# Substitutions in a nanobody against a clostridial alpha-E domain protein

The target is an alpha-E domain-containing protein from Clostridia.

Target sequence: MGIITLEKSDHLFWLGRYTERVHTTLKMYLKSSDRMIDSDPNYYAEYCKKIGITNIYGSRENFVKTYPFDESDPNSIISNLNRAYDNAIVMRDYIGTETMAYIQLAIDDIKTAERGDTPLADLMLAIDHILAFWGCVNDLIDDEQIRNIIKLGKGVERIDLYLSLNRCVSDIQKEYRRMKQFLAKSLMRYDESVLYTMDNMLSQYEFDYMNVRNLLRNLFVVSQ

Starting nanobody: QVQLVESGGGLVQAGGSLRLSCGASGTSPSFIYMGWYRQASGKQRELVASIRSSGRTNYADSVKGRFTISRDNAKNTVYLQMNSLKPEDTAVYYCKAEGYTLLGPIDYWGQGTQVTVSS

Backbone model:
């Protein structure tokens, strides 16, 4: 019921974007803790490059010790999750207490992991709570527009990350199709010429990933 | 156009108190983060205190126990209560707020207010 304001849609969109950013980067961090990474002391530098963050860590040991937990690092996992929570709090009347609480539980898991003896197990709990958050978005948010603005944020973030991670074309195309469904149901304003161009590029067997990233950034820049 | 406006600065004796406030002029978004930064002459700007929409606060070690940050969400206003002021607290104090557009996070800064603590 009712049209959501532009200001509120921005918070819902970035709630979705930051939650997905945390999910993807945390999964990659945990994958980096596998034995395959122990054989390459410079893999953490490639991780930073792939997710588009400045390498401020100096060593693998410092990266592993600090990246999930350092609230002073604007690119850390906890900092991004705090941003998701900040947007959830602003929008709490629209998403409900249970939906919001799962982000808080994921924050608590990361803090427990920093202090605890089983950090990998505790970080896996954070992933579980992020998945529960999406369950709440799908099942507990009755307003179709609100639900799909959050999901649009997820879709946009996932495409941007997949392009940066150099994922295969079919993965990008699949996420693009999902994102368009969320866009249609979100009733968000967007640049139709940008979407048309993206449709043409992403219908092809191959395309320039940088061009798609630039189009995606401009999709919500409404000209005039 | 959103403009942050600080008030409450001035000259005060060591040991005294000041209360800074900062609010947005015009139509403003709901801010997810508000904070106070300070810059002493010849020094880099540093975080003094911040408060998130969740109510979570963060303080520089040099002001812990003496300064208290708070916000009024209805007024979209942030306050800094500064007690037991020291000459080393002398600086220009800047208000910062973070909001969001669909293009990304955006920072808003005030023009600053001078706090001078005399011995």
């Amino acid at each position: 019921m009712g049209i959501i304001t532009l200001e509120k849609s921005d918070h819902l969109f970035w709630l979705g974007r930051y939650t997905e950013r945390v999910h993807t980067t945390l999964k990659m961090y945990l994958k980096s803790s596998d034995r395959m990474i122990d054989s390459d002391p410079n893999y953490y530098a490639e991780y930073c490059k792939k997710i588009g963050i400045t390498n401020i860590y100096g060593s693998r040991e410092n990266f592993v010790k600090t990246y999930p937990f350092d609230e002073s690092d604007p690119n850390s996992i906890i900092s991004n999750l705090n941003r998701a929570y900040d947007n959830a709090i602003v929008m709490r009347d629209y998403i409900g207490t249970e939906t919001m609480a799962y982000i808080q539980l994921a924050i608590d898991d990361i803090k427990t992991a920093e202090r605890g003896d089983t950090p990998l197990a505790d970080l896996m709990l954070a992933i579980d709570h992020i998945l529960a958050f999406w369950g709440c978005v799908n099942d507990l948010i009755d307003d179709e527009q609100i639900r799909n603005i959050i999901k649009l944020g997820k879709g946009v973030e996932r495409i941007d990350l997949y392009l940066s991670l150099n994922r295969c074309v079919s993965d990008i195309q699949k996420e693009y199709r999902r994102m368009k469904q969320f866009l249609a149901k979100s009733l968000m304003r967007y640049d139709e010429s940008v979407l048309y161009t993206m449709d043409n590029m992403l219908s092809q067997y191959e395309f320039d990933y940088m061009n798609v990233r630039n189009l995606l950034r401009n999709l919500f820049v409404v000209s005039q | 156009q959103v403009q942050l406006v600080e008030s409450g600065g001035g000259l005060v004796q060591a040991g005294g108190s000041l209360r800074l406030s900062c609010g947005a002029s015009g139509t403003s978004p709901s801010f997810i983060y508000m904070g106070w930064y300070r810059q002493a002459s010849g020094k880099q700007r540093e975080l003094v205190a911040s408060i998130r929409s969740s109510g979570r606060t963060n303080y520089a070690d040099s002001v812990k126990g003496r300064f208290t940050i708070s916000r009024d969400n209805a007024k979209n206003t942030v306050y800094l209560q500064m007690n037991s002021l020291k000459p080393e607290d002398t600086a220009v104090y800047y208000c910062k707020a973070e909001g969001y557009t669909l293009l990304g996070p955006i920072d808003y800064w005030g023009q600053g207010t001078q706090v001078t603590v005399s011995s």

All structures and binding outcomes here are computed predictions, not measurements.

## Design 1: S30T

Predicted binding strength for the S30T variant seems about level with the starting nanobody, our reference. In the binder's CDR1, residue 30 makes backbone hydrogen bonds to target E7 and H11 with either side chain. Threonine, one methyl group larger, also rests against target V90, but brings no clear benefit and is not kept.

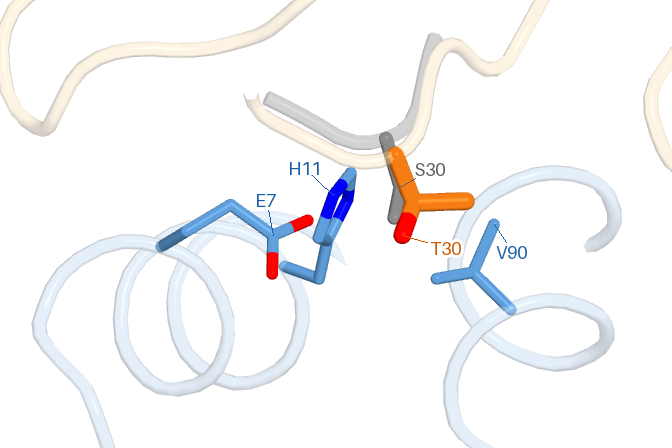
S30T near target E7, H11 and V90, with the old side chain gray, the new one orange and target residues blue. Here and below, any dashes link polar atoms that lie close in one sampled model; the discussion ignores those that don't recur across predictions.

## Design 2: L103Q+P105W

Following L103Q+P105W, the target is expected to be bound less well than by the reference. In CDR3, L103 lies against target V221, while P105 only grazes target Y18. The variant cannot be placed reliably on the target. A polar glutamine may spoil the hydrophobic contact, or replacing proline with bulky tryptophan may reshape the loop.

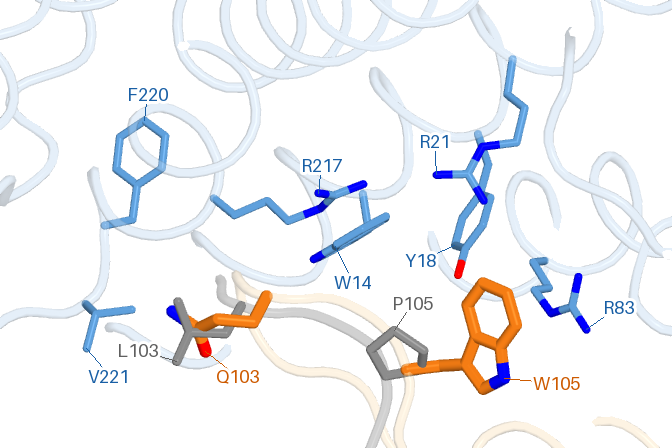
L103Q+P105W with nearby target residues, including W14, Y18, F220 and V221.

## Design 3: S54D+Y100F+I106E

The predicted effect of S54D+Y100F+I106E on binding is negative. In the reference, S54 in CDR2 touches target Y85. In CDR3, Y100 sits against target W14, Y18 and N87 and hydrogen-bonds to Y18, while I106 has no consistent partner. The variant removes the tyrosine hydroxyl and adds two negative charges, but its position is uncertain and these effects cannot be separated.

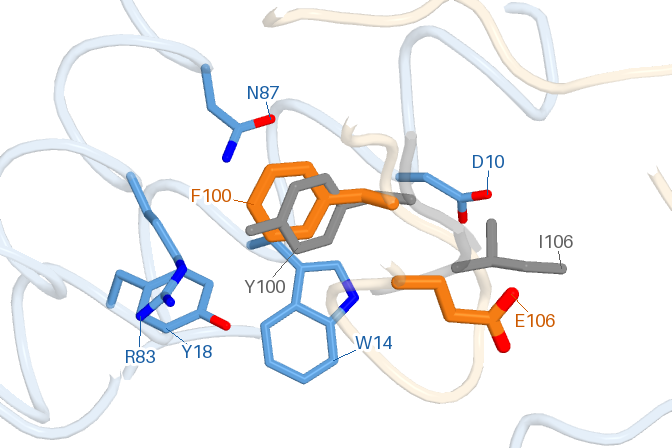
Y100F and I106E with target D10, W14, Y18, R83 and N87.

## Design 4: R52K

Computed binding strength for the R52K variant seems lower than for the reference. R52 in CDR2 lies against target D86 and forms a salt bridge with it. Lysine keeps the charge, yet no dependable binding geometry emerges. This suggests that arginine's reach, or its flat guanidinium group with several hydrogen-bond donors, also matters.

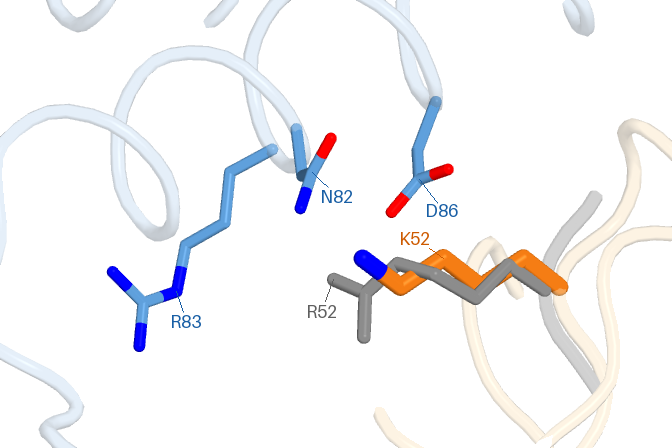
R52K, laid onto the reference pose, beside target N82, R83 and D86.

## Design 5: I32Y+Y100F

Following I32Y+Y100F, the target is predicted to be bound more weakly than by the reference. I32 in CDR1 rests on target D86, where a tyrosine may be too large, and binder F100 lacks the hydroxyl for a hydrogen bond to target Y18. The new contacts are unresolved, and either change could be responsible.

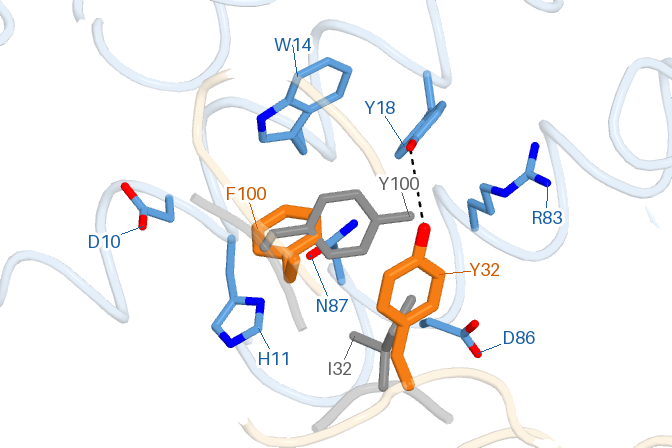
I32Y+Y100F among target residues including W14, Y18, D86 and N87.

## Design 6: I32Y+T101A

The modelled effect of I32Y+T101A on binding is negative. T101 in CDR3 makes a backbone hydrogen bond to target W14, which alanine could in principle keep, although the variant's placement is too uncertain to tell. Crowding near target D86 would fit both designs containing I32Y, but neither tests that substitution alone.

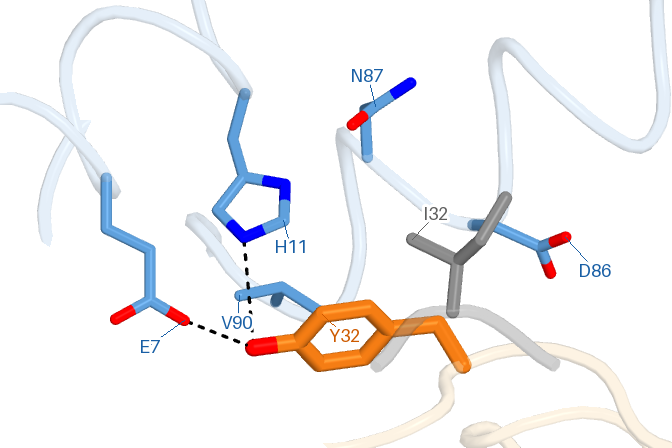
I32Y with target E7, H11, D86, N87 and V90.

## Design 7: R52Y

Predicted binding strength for the R52Y variant seems lower than for the reference. A neutral tyrosine cannot replace the salt bridge from binder R52 to target D86, and no well-defined complex results. Together with R52K, this points to a need for both the charge and the shape of arginine.

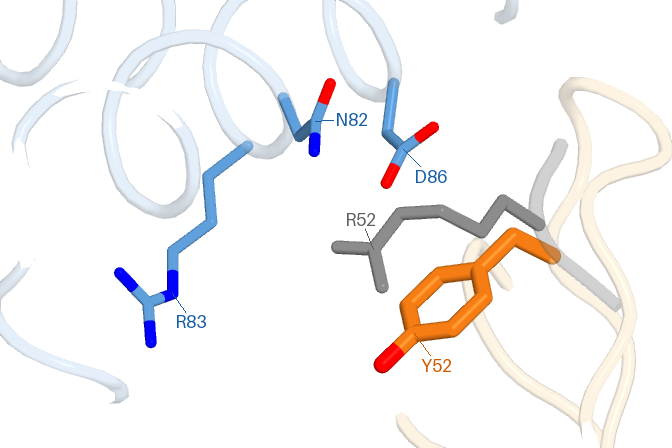
R52Y beside target N82, R83 and D86.

## Design 8: S54I+Y100R

Following S54I+Y100R, the target is expected to be bound less well than by the reference, still the starting nanobody. Isoleucine adds bulk where binder S54 meets target Y85, and arginine puts a flexible cation where the ring of binder Y100 meets target W14 and Y18. Either could disturb the fit, but there are no reliable new contacts to judge by.

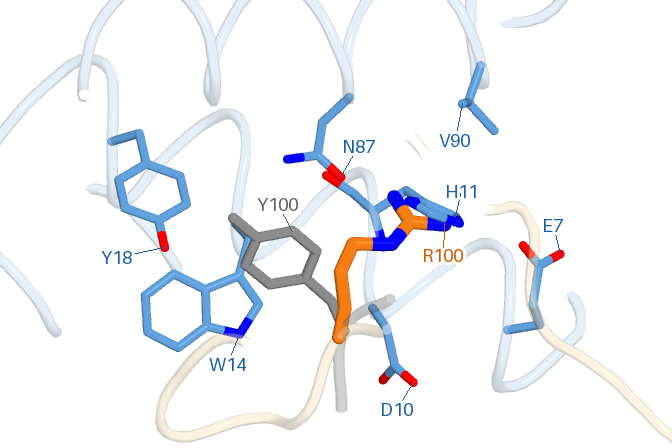
Y100R, laid onto the reference pose, with target residues including H11, W14, Y18 and N87.

## Design 9: P29L+I32T+S53I

The predicted effect of P29L+I32T+S53I on binding is strongly positive. In CDR1, L29 keeps the contact with target E7, and the smaller T32 keeps that with target D86. In CDR2, residue 53 trades a hydrogen bond to the D86 backbone for packing against target D86 and I89. Binder S30 gains contact with target V90 but loses its bond to H11, and binder L102 no longer packs against target D10.

Added hydrophobic contact or a better-seated CDR1 might explain the gain, but no single substitution can take the credit. All three carry forward in the new reference.

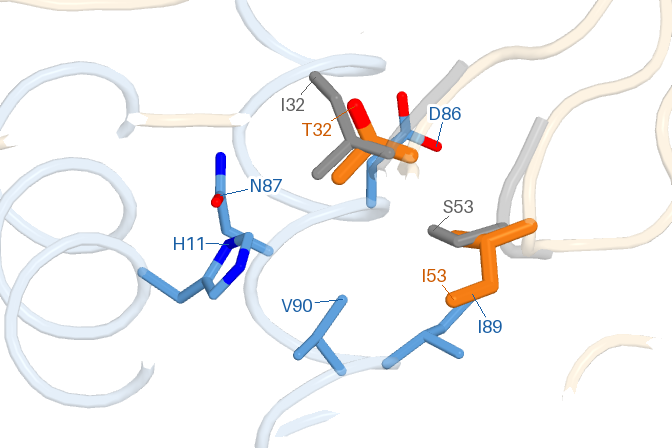
I32T and S53I with target H11, D86, N87, I89 and V90.

## Design 10: S28R+S54A+G104Y

Computed binding strength for the S28R+S54A+G104Y variant seems far lower than for the new reference. Binder residues 28 and 104 only brush target E7 and W14, respectively, before and after, while residue 54 shifts from target Y85 to I89.

Despite new contacts with target E7 and N82, CDR3 loses ground: Y100 parts from target H11, and L102 loses a backbone hydrogen bond to target W14. Replacing the flexible glycine may distort this loop, though the other changes could contribute.

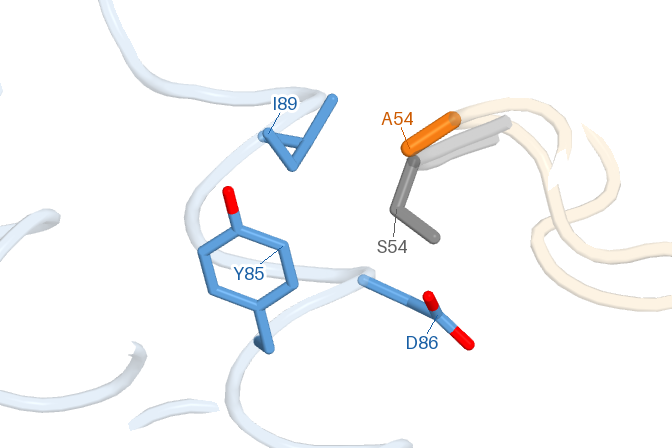
S54A beside target Y85, D86 and I89.

## Design 11: G99T

Following G99T, the target is predicted to be bound far less well than by the reference. This CDR3 position makes no consistent target contact in either form, so the effect is probably indirect. Binder L29, S30 and T32 lose their respective contacts with target E7, V90 and D86, although binder F31, R52 and E98 gain others. A branched side chain in place of glycine may push the neighbouring loops out of position.

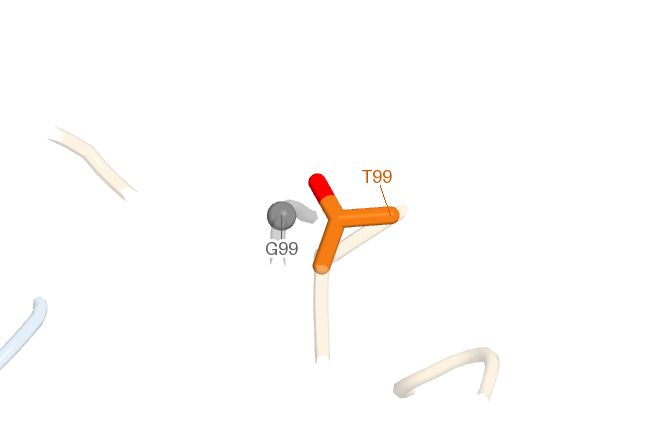
G99T, with no target residue near enough to be drawn.

## Design 12: S30R+R52S+G104A

The modelled effect of S30R+R52S+G104A on binding is strongly negative. Binder residue 30 leaves target V90 and only skims E7, while the short S52 loses the salt bridge to target D86. Binder A104 stays at the fringe of target W14, and binder L102 loses its backbone bond to that residue. Losing R52 is a plausible cause, given the earlier single substitutions, but need not be the only one.

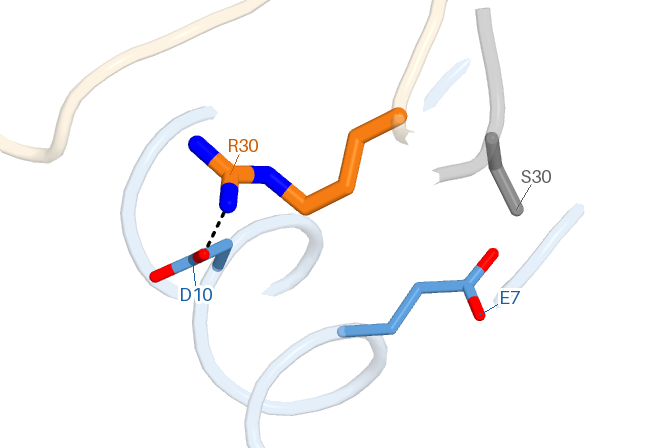
S30R near target E7 and D10, with the reference binder laid onto the new pose.

## Design 13: Y100F

Predicted binding strength for the Y100F variant seems lower than for the reference. The ring still meets target W14, Y18 and N87, but exchanges H11 for R83. New polar links from binder R56 to target N82 and binder E98 to target R83 do not compensate. The hydroxyl may help orient the ring, even though this reference shows no clear hydrogen bond to target Y18.

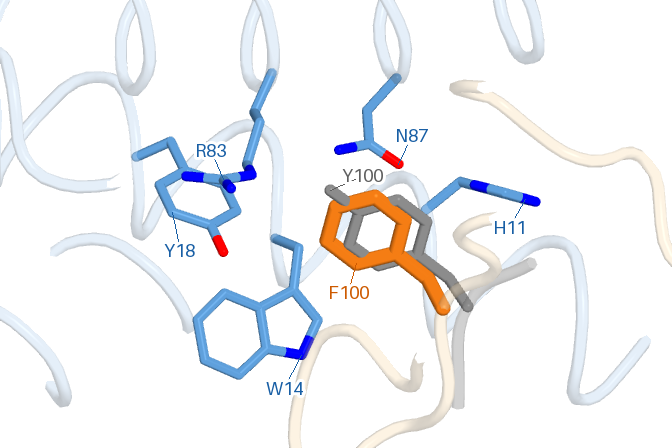
Y100F among target H11, W14, Y18, R83 and N87.

## Design 14: I53S+S54D

Following I53S+S54D, the target is expected to be bound about as well as by the reference, which is retained. Binder residue 53 gives up its close packing on target D86 and I89, while residue 54 moves from target Y85 onto I89. Binder S30 regains its bond to target H11, and binder R56 loses its salt bridge to target E71. These shifts may offset each other, and I53 appears dispensable, at least alongside D54.

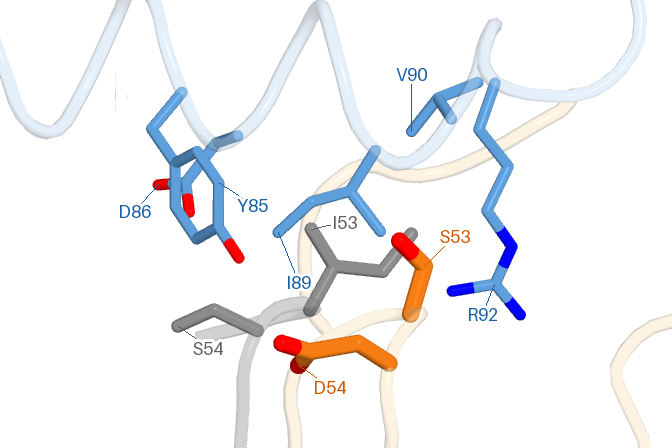
I53S+S54D with target Y85, D86, I89, V90 and R92.

## Design 15: T32N

The computed effect of T32N on binding is strongly negative. Asparagine keeps the contact with target D86 and adds a hydrogen bond to target N87. Binder R56 gains a bond to target N82, while binder S30 leaves target V90. These contacts do not explain so large a loss: extra hydrogen bonds are no guarantee of improvement.

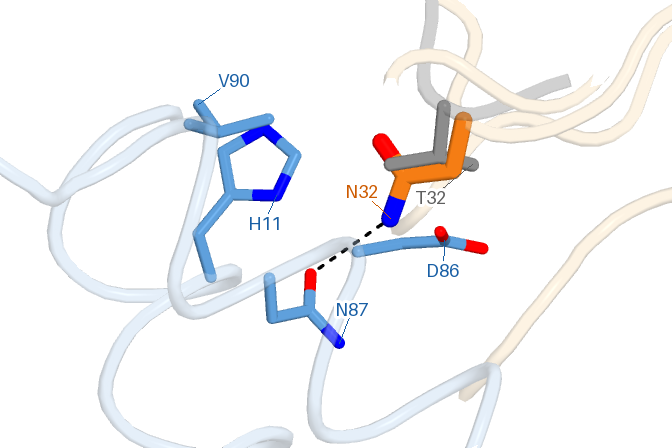
T32N beside target H11, D86, N87 and V90.

## Design 16: S30T

Predicted binding strength for the S30T variant seems higher than for the reference. Where binder S30 rests on target V90, T30 hydrogen-bonds to target E7 through both backbone and side chain, which may steady CDR1. Binder R56 and E98 also gain links to target N82 and R83, respectively.

The same substitution is neutral in the starting nanobody, so its value depends on the surrounding sequence. T30 joins the reference.

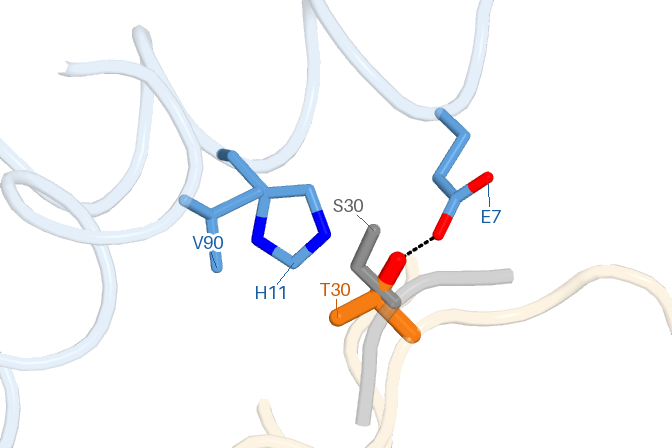
S30T with target E7, H11 and V90.

## Design 17: Y33L+L102A

Following Y33L+L102A, the target is predicted to be bound better than by the reference. Residue 33 in CDR1 has no consistent target contact before or after. In CDR3, A102 gives up leucine's packing against target F13, M188 and F220 but keeps the backbone hydrogen bonds to target D10 and W14. The contacts do not account for the gain, which could come from either change. Both are kept.

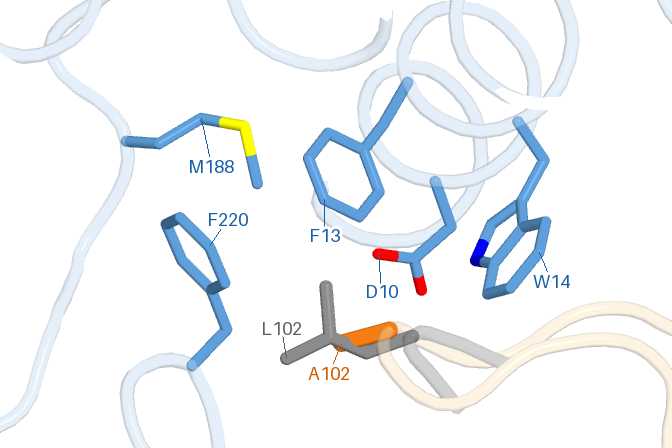
L102A with target D10, F13, W14, M188 and F220.

## The final design: P29L+T30+I32T+Y33L+S53I+L102A

Design 17 is the best overall, with predicted binding far better than that of the starting nanobody. It carries P29L+S30T+I32T+Y33L+S53I+L102A, and its interface is modelled with confidence.

Final sequence: QVQLVESGGGLVQAGGSLRLSCGASGTSLTFTLMGWYRQASGKQRELVASIRISGRTNYADSVKGRFTISRDNAKNTVYLQMNSLKPEDTAVYYCKAEGYTALGPIDYWGQGTQVTVSS

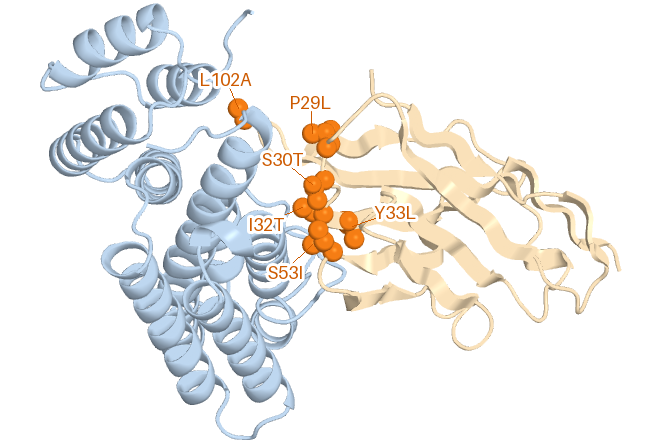
The final complex, with the target pale blue, the binder pale orange and side chains that differ from the start as orange spheres.

## What this target wants from a binder

The predictions favor two anchors on this largely helical surface: arginine at binder position 52, paired with target D86, and tyrosine at 100, set against target H11, W14, Y18 and N87. Binder residues 101 and 102 add backbone hydrogen bonds around target D10 and W14, and alanine suffices at 102, at least alongside L33.

In CDR1, the favored combination is L29 against target E7, T30 beside target E7 and V90, and T32 against target D86. CDR2 has some latitude over target Y85 and I89, where binder I53 with S54 and S53 with D54 fare alike.

The predictions argue against replacing binder R52 or Y100, even conservatively, and against asparagine at 32 or threonine in place of G99. Tyrosine at 32 and changes at 103 to 105 also look unfavorable, though that evidence comes only from combined substitutions.